The surface this nanobody covers combines exposed strands, a loop rich in tyrosine and histidine, and a helical patch with arginines nearby. It belongs to the Fe2OG dioxygenase domain of a putative prolyl 4-hydroxylase from Acanthamoeba polyphaga mimivirus.

Target sequence: NAEDLQVVRYLPNQYYNEHHDSCCDSSKQCSEFIERGGQRILTVLIYLNNEFSDGHTYFPNLNQKFKPKTGDALVFYPLANNSNKCHPYSLHAGMPVTSGEKWIANLWFRE

Starting nanobody: DVQLVESGGGLVQPGGSLRLSCAASGRIYSVDSMGWFRQAPGKEREFIGAIYISGGLTYYAVSEKGRFTISRDNSKNTLYLQMNSLRPEDTAVYYCAASRGPSGRNSPREMNYWGQGTLVTVSS

Co-folded model of the target and the binder:
Amino acid sequence: NAEDLQVVRYLPNQYYNEHHDSCCDSSKQCSEFIERGGQRILTVLIYLNNEFSDGHTYFPNLNQKFKPKTGDALVFYPLANNSNKCHPYSLHAGMPVTSGEKWIANLWFRE
Amino acid sequence: DVQLVESGGGLVQPGGSLRLSCAASGRIYSVDSMGWFRQAPGKEREFIGAIYISGGLTYYAVSEKGRFTISRDNSKNTLYLQMNSLRPEDTAVYYCAASRGPSGRNSPREMNYWGQGTLVTVSS
Repeated sequence: NAEDLQVVRYLPNQYYNEHHDSCCDSSKQCSEFIERGGQRILTVLIYLNNEFSDGHTYFPNLNQKFKPKTGDALVFYPLANNSNKCHPYSLHAGMPVTSGEKWIANLWFRE
Repeated sequence: DVQLVESGGGLVQPGGSLRLSCAASGRIYSVDSMGWFRQAPGKEREFIGAIYISGGLTYYAVSEKGRFTISRDNSKNTLYLQMNSLRPEDTAVYYCAASRGPSGRNSPREMNYWGQGTLVTVSS
């Protein structure tokens, strides 16, 4: 099942801290998330423009950052194979934008 | 718990502007994002956009482009929706909502807290 497409805007100095797209702890919030719609099992992160500086998507456990061209996407699996655990390599952050405006779209698929 | 109270709704002419406010109180530290939904008569609640509390970045429904801006005053725990170039189709009850996460909640069923709503009528 696909979630509705979500468009995200970063203005200069905006960022998003390291996170997983799936919910992988024993908290009540996580249980509610899974109960309402299942886990996110595929992330498609589309870059919608290039009129900004920096603003890479950083994967700390891979020590790699990516800034694909307009219309290209990063595709990754939030969960470890055959598991209800978050994939360690899917941890990622939106690095700060230093000038311009960054526009991306998130498309999440749930179980 | 988190309490959300909307204000600023009313009657406005087509082409006009209106700024909605949502005052948040309670256990705000548990909130990942706050956002706005609207519900026109006979329709489902639809997502407009939201702001992530920790980093301040905003996200919007793909259908929403350019006319509405979300911002937040952290010192007052107040979320704003600036609506410009209003059209009769924007007539709806506008709701403030908050989610404890995970990232990027944009569905009514996934919100943890709701305000009571504020009516916006766009009519000549």

Numbering runs sequentially along each chain, without an antibody scheme. The binder's CDR2 and adjoining framework lie along target residues L5 to Y10 and Q14 to Y16, while CDR3 reaches across to target F33, R36 and R110.

All structures and binding changes here are computed, not measured. Each mutant is built on and compared with the baseline, the best design so far.

## Mutant 1: R100Q/R109E

Q: Could R100Q/R109E give the binder a tighter hold on the target?

A: No, the predicted hold stays similar. In CDR3, glutamine 100 touches target Q29 as arginine did. Glutamate 109 leans on target R36 and keeps the backbone hydrogen bond to it, but reversing the charge brings no evident gain.

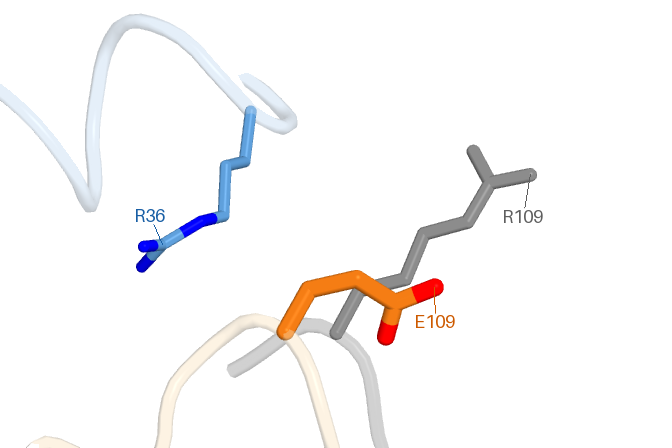
R109E beside target R36, with the old side chain gray, the new one orange and target residues blue. The close-ups each come from a single predicted structure, whose polar contacts are dashed; the discussion ignores those that don't recur across predictions.

## Mutant 2: R109K

Q: How would R109K change the binder's engagement?

A: Modelled engagement is about unchanged. Lysine retains the positive charge, and the hydrogen bond to target R36 uses the binder's backbone, so it needs no particular side chain.

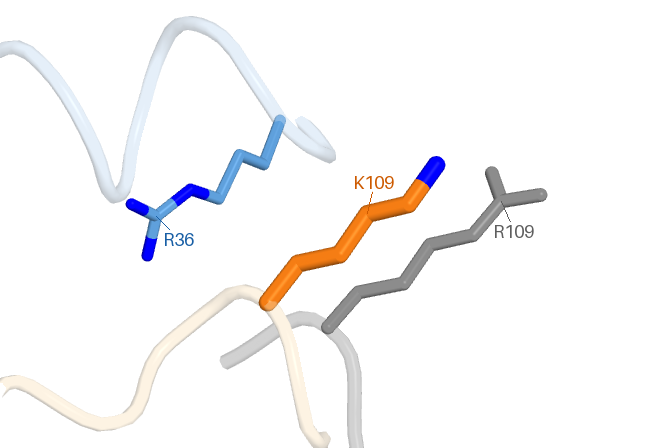
R109K beside target R36.

## Mutant 3: Y52W/R105Q

Q: Verdict on Y52W/R105Q?

A: Neutral, by prediction. Tryptophan preserves CDR2's aromatic contact with target Y16. In CDR3, glutamine removes a positive charge near target R40 and R110, but trades arginine's packing against target F33 for a light brush with F33 and Q6. These effects may cancel.

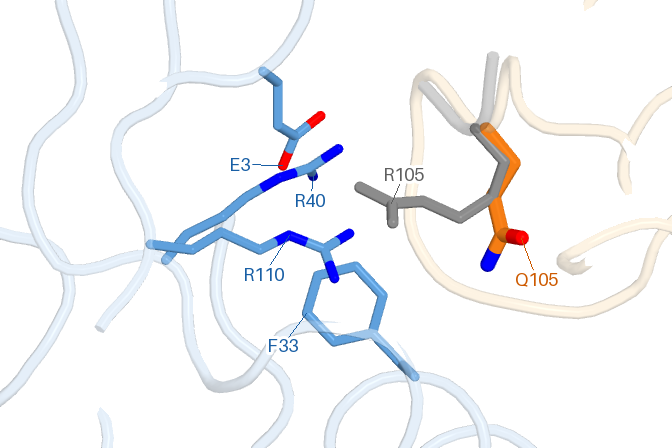
R105Q with target E3, F33, R40 and R110.

## Mutant 4: T58L/Y59L

Q: Could T58L/Y59L tighten the hold?

A: No, a looser hold is predicted. In the baseline's CDR2, T58 pairs backbones with target R9, and Y59 rests on target Q6 and V8. The double mutant cannot be placed reliably, so its contacts are unknown and neither leucine can be singled out.

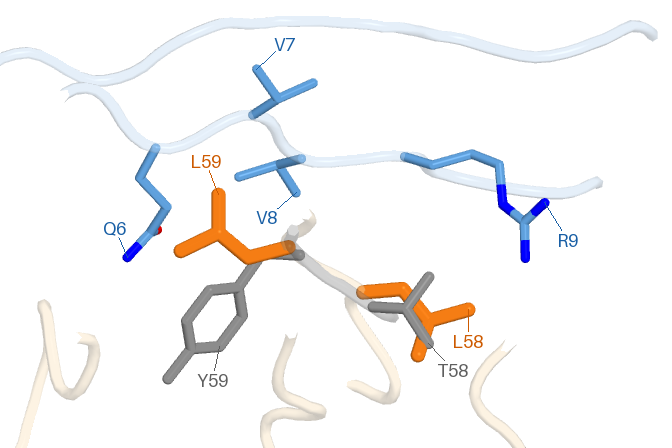
T58L/Y59L laid onto the baseline's pose, with target Q6, V7, V8 and R9.

## Mutant 5: S103L

Q: How would S103L change engagement?

A: It strengthens predicted engagement and becomes the baseline. This CDR3 residue gives up serine's hydrogen bond to target Y16, but now lies against both Y16 and H19 while keeping its backbone bond to target R40. The broader packing plausibly outweighs the lost bond and binder R100's lost contact with target Q29.

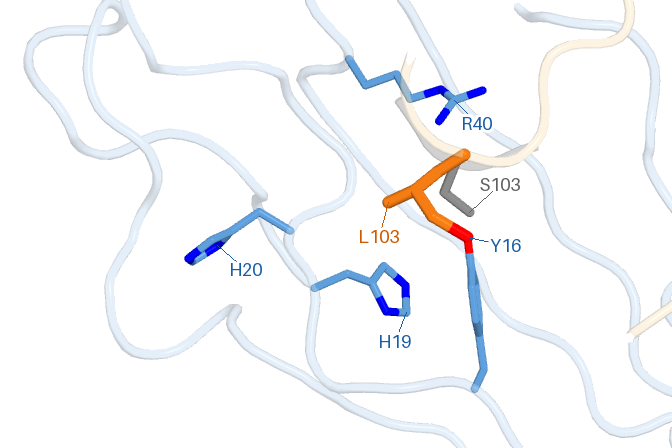
S103L with target Y16, H19, H20 and R40.

## Mutant 6: L103Q

Q: Verdict on L103Q?

A: Computed to be neutral, so leucine stays. Glutamine still touches target Y16 and exchanges the H19 contact for a hydrogen bond to the backbone of target H20, perhaps an even trade. Elsewhere, binder R100 loses a salt bridge to target E32.

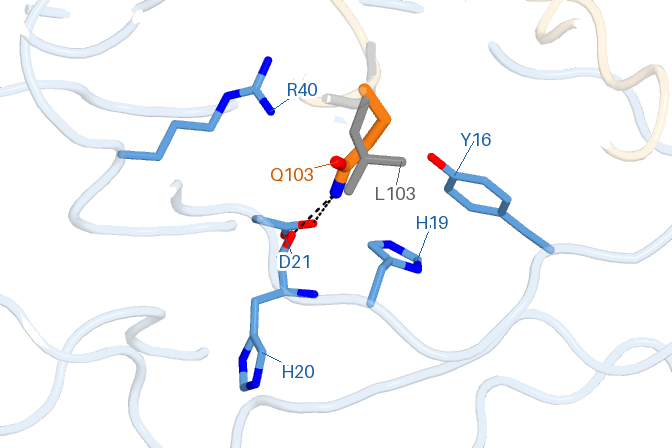
L103Q with target Y16, H19, H20, D21 and R40.

## Mutant 7: S54G

Q: Could S54G give a tighter hold?

A: Yes, a far tighter predicted hold, and it joins S103L in the baseline. This CDR2 serine has no lasting target contact. With glycine in its place, the backbones of binder G54 and G55 both hydrogen-bond to target Y15, although binder P102 leaves target C23. Glycine probably lets the loop bend in a way serine resists.

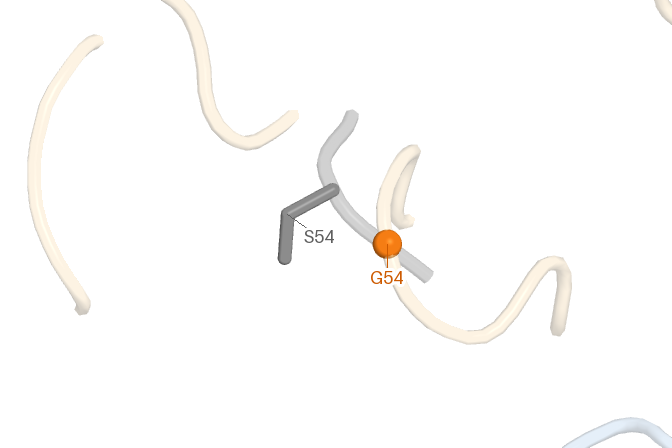
S54G, with no target residue close enough to be drawn.

## Mutant 8: Y59N

Q: What does Y59N do to engagement?

A: It weakens modelled engagement. The ring's contacts with target Q6 and V8 give way to hydrogen bonding and packing with target V7, and the binder shifts. Binder D32 and Y52 find new contacts, but binder G54, G55 and G56 lose their bonds to target Y15 and Q14. The ring may keep CDR2 aligned.

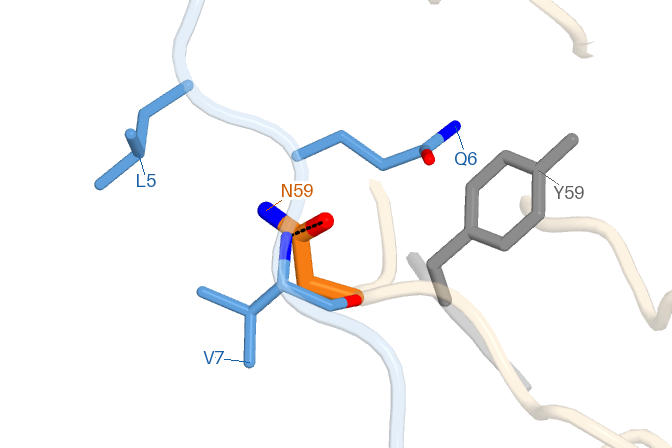
Y59N with target L5, Q6 and V7, the old binder laid onto the new pose.

## Mutant 9: G55L/R109D

Q: Verdict on G55L/R109D?

A: Strongly detrimental in the prediction. Leucine reaches target Y16, but binder positions 54 and 55 lose their backbone bonds to target Y15, and binder L57 trades target V8 for Q14. Position 109, without a steady partner in this baseline, gains contact with target R36. The disturbed CDR2 loop looks the likelier cause, though the replacements are not separated here.

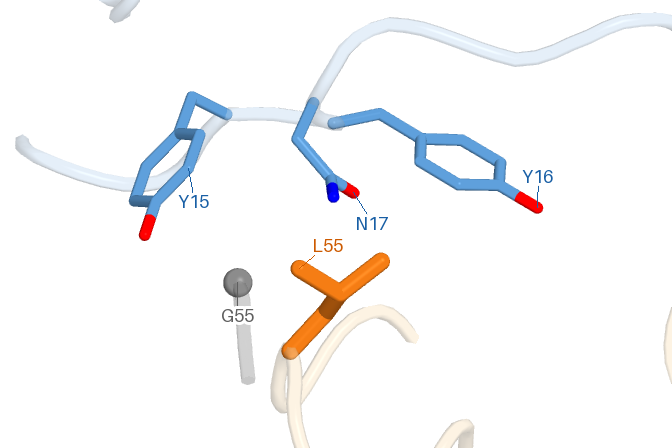
G55L with target Y15, Y16 and N17.

## Mutant 10: G55I

Q: Could G55I tighten the hold?

A: No, the computed hold is looser. Like leucine, isoleucine meets target Y16 while the backbone bonds from binder 54 and 55 to target Y15 vanish. A bulky side chain here seems incompatible with the loop shape those bonds need.

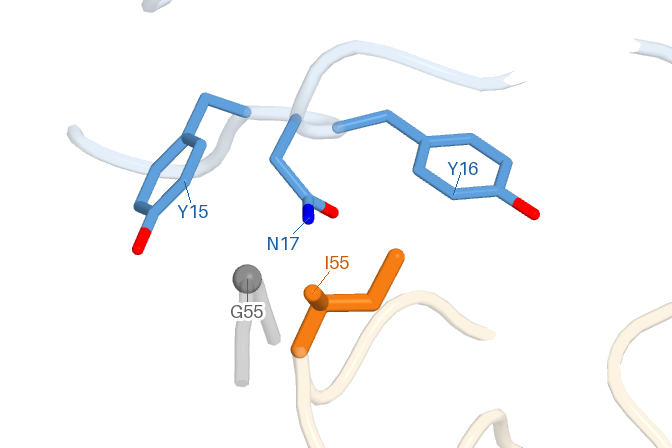
G55I with target Y15, Y16 and N17.

## Mutant 11: T58E

Q: How would T58E change engagement?

A: It is predicted to weaken it. Glutamate keeps the backbone pairing with target R9 and adds a salt bridge to it, so the contacts do not explain the drop. Threonine's preference for strand conformations may matter.

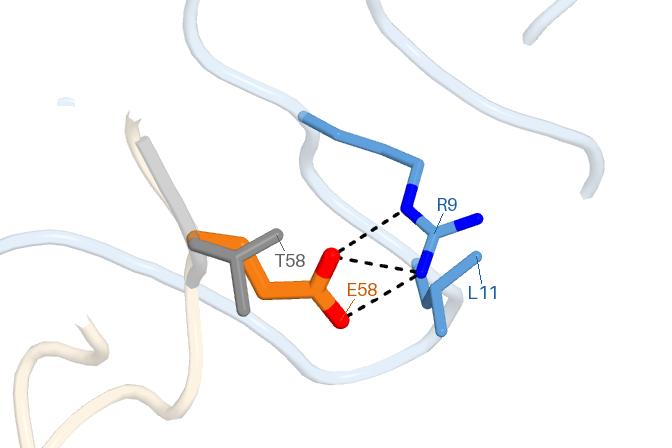
T58E with target R9 and L11.

## Mutant 12: Y52I

Q: Verdict on Y52I?

A: Highly detrimental, as modelled. Both side chains touch target Y16, so no lost partner explains it. Since tryptophan is tolerated in mutant 3, a broad aromatic face may be what counts.

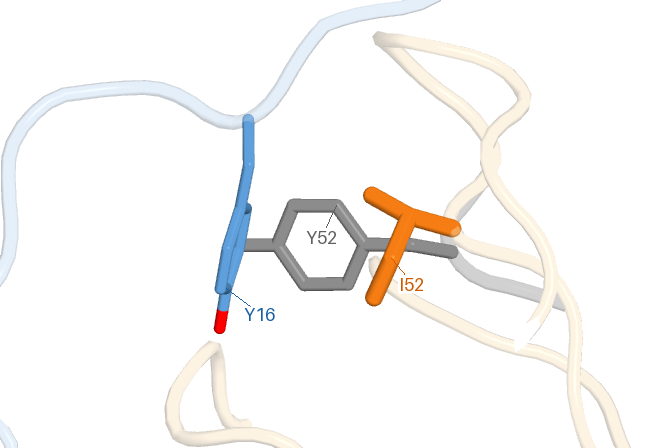
Y52I beside target Y16.

## Mutant 13: L103D

Q: Could L103D give a tighter hold?

A: No, the expected hold stays similar. In the current baseline, leucine rests against target F33. Aspartate sits against target Y16 instead, while binder E110 picks up F33, possibly compensating.

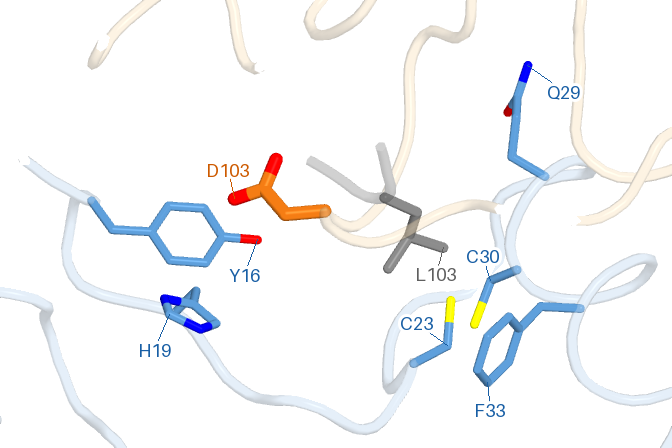
L103D with target Y16, H19, C23, Q29, C30 and F33.

## Mutant 14: T58E/R100H

Q: How would T58E/R100H change engagement?

A: It weakens computed engagement. Glutamate again forms a salt bridge with target R9, and histidine drops arginine's faint contact with target Q29. Binder G104 and R109 gain contacts with target R40 and R36, respectively. T58E also fares worse alone, so it may account for the result.

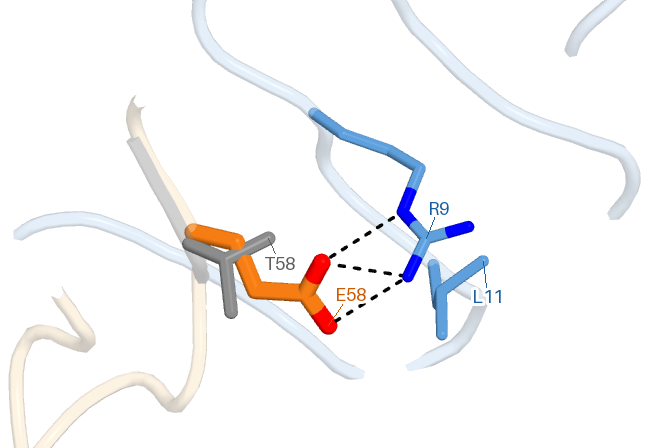
T58E in the double mutant, with target R9 and L11.

## Mutant 15: Y59E

Q: Verdict on Y59E?

A: Predicted to be severely detrimental. Tyrosine covers target Q6 and V8, whereas the mutant has no dependable modelled position. A charged side chain is probably a poor substitute for a ring over nonpolar valine.

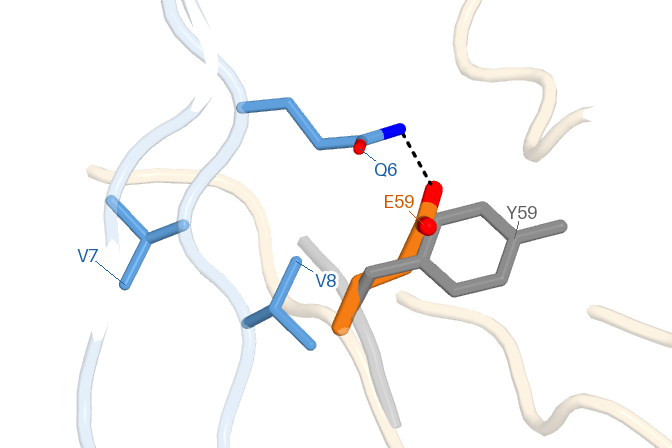
Y59E with target Q6, V7 and V8.

## Mutant 16: Y59D

Q: Could Y59D tighten the hold?

A: No, the predicted hold is far looser. Again the binder's placement is too uncertain to read contacts from. Neutral asparagine also falls short here, suggesting that losing the ring over target Q6 and V8 hurts and negative charge compounds it.

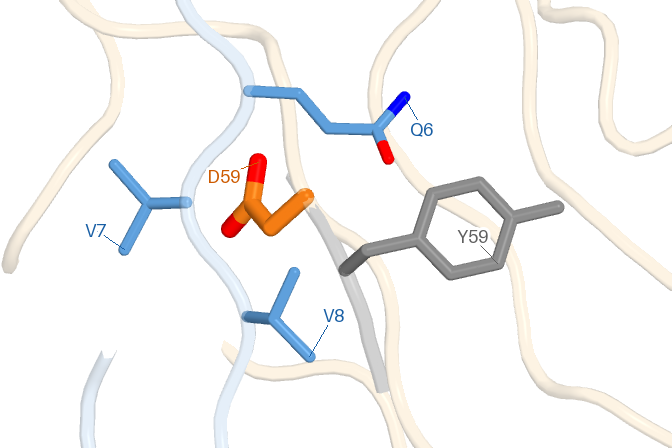
Y59D laid onto the baseline's pose, with target Q6, V7 and V8.

## Mutant 17: L103N/G104L

Q: Verdict on L103N/G104L?

A: Strongly beneficial in the prediction, and both replacements enter the baseline. Asparagine 103 gives up leucine's contact with target F33, settles against target D21 and hydrogen-bonds to its backbone, while its own backbone bonds to target R40. Where glycine 104 had no stable contact, leucine nestles against target Y16 and W108 and makes a backbone bond to target Q6. Covering those aromatic rings plausibly helps, but neither replacement is tested alone.

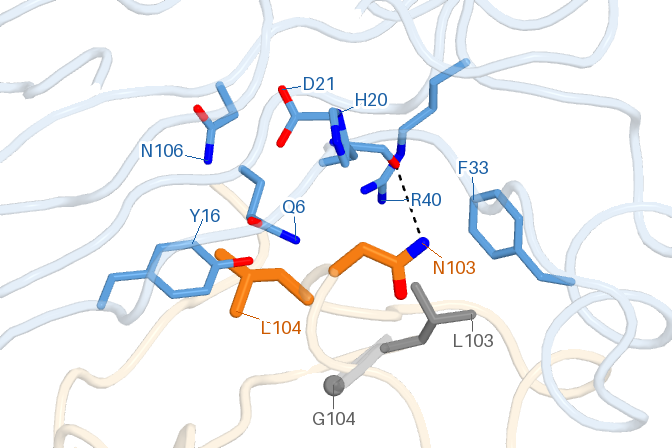
L103N/G104L with target Q6, Y16, H20, D21, F33, R40 and N106.

## What this target wants

The best design carries S54G/S103N/G104L relative to the start. It is predicted to bind far better, with a confidently modelled interface.

Final sequence: DVQLVESGGGLVQPGGSLRLSCAASGRIYSVDSMGWFRQAPGKEREFIGAIYIGGGLTYYAVSEKGRFTISRDNSKNTLYLQMNSLRPEDTAVYYCAASRGPNLRNSPREMNYWGQGTLVTVSS

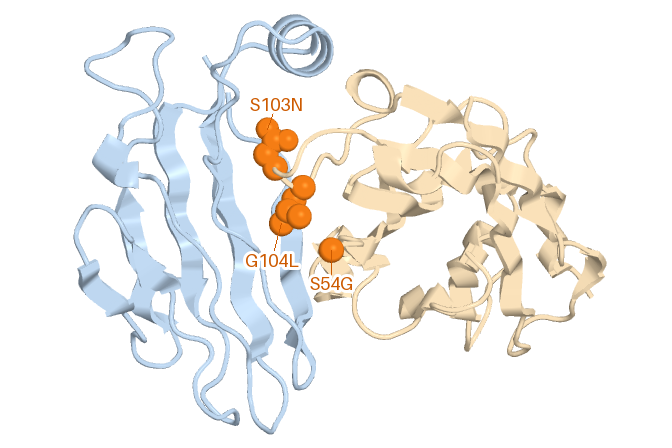
The final complex, with the target pale blue, the binder pale orange and side chains that differ from the start as orange spheres.

The predictions favor a CDR2 that brings its backbone close to the target. That means glycines at binder 54 and 55 for bonding to target Y15, an aromatic at 52 against target Y16, threonine at 58 alongside target R9, and tyrosine at 59 over target Q6 and V8. Binder L57, Y60 and V62 extend this contact, though none is varied.

In CDR3, they favor asparagine 103 together with leucine 104, a polar group for the backbone of target D21 beside a hydrophobic one for target Y16 and W108. Position 103 also accepts leucine, glutamine or aspartate about equally next to glycine 104. Binder E110, also unvaried, forms salt bridges with target R36 and R110, while the replacements tried at binder 100, 105 and 109 show no benefit.

The predictions argue against bulk at binder 55, losing the ring at 52 or 59, and acidic residues at 58 or especially 59. Even a new salt bridge, as at 58, can come with weaker predicted binding.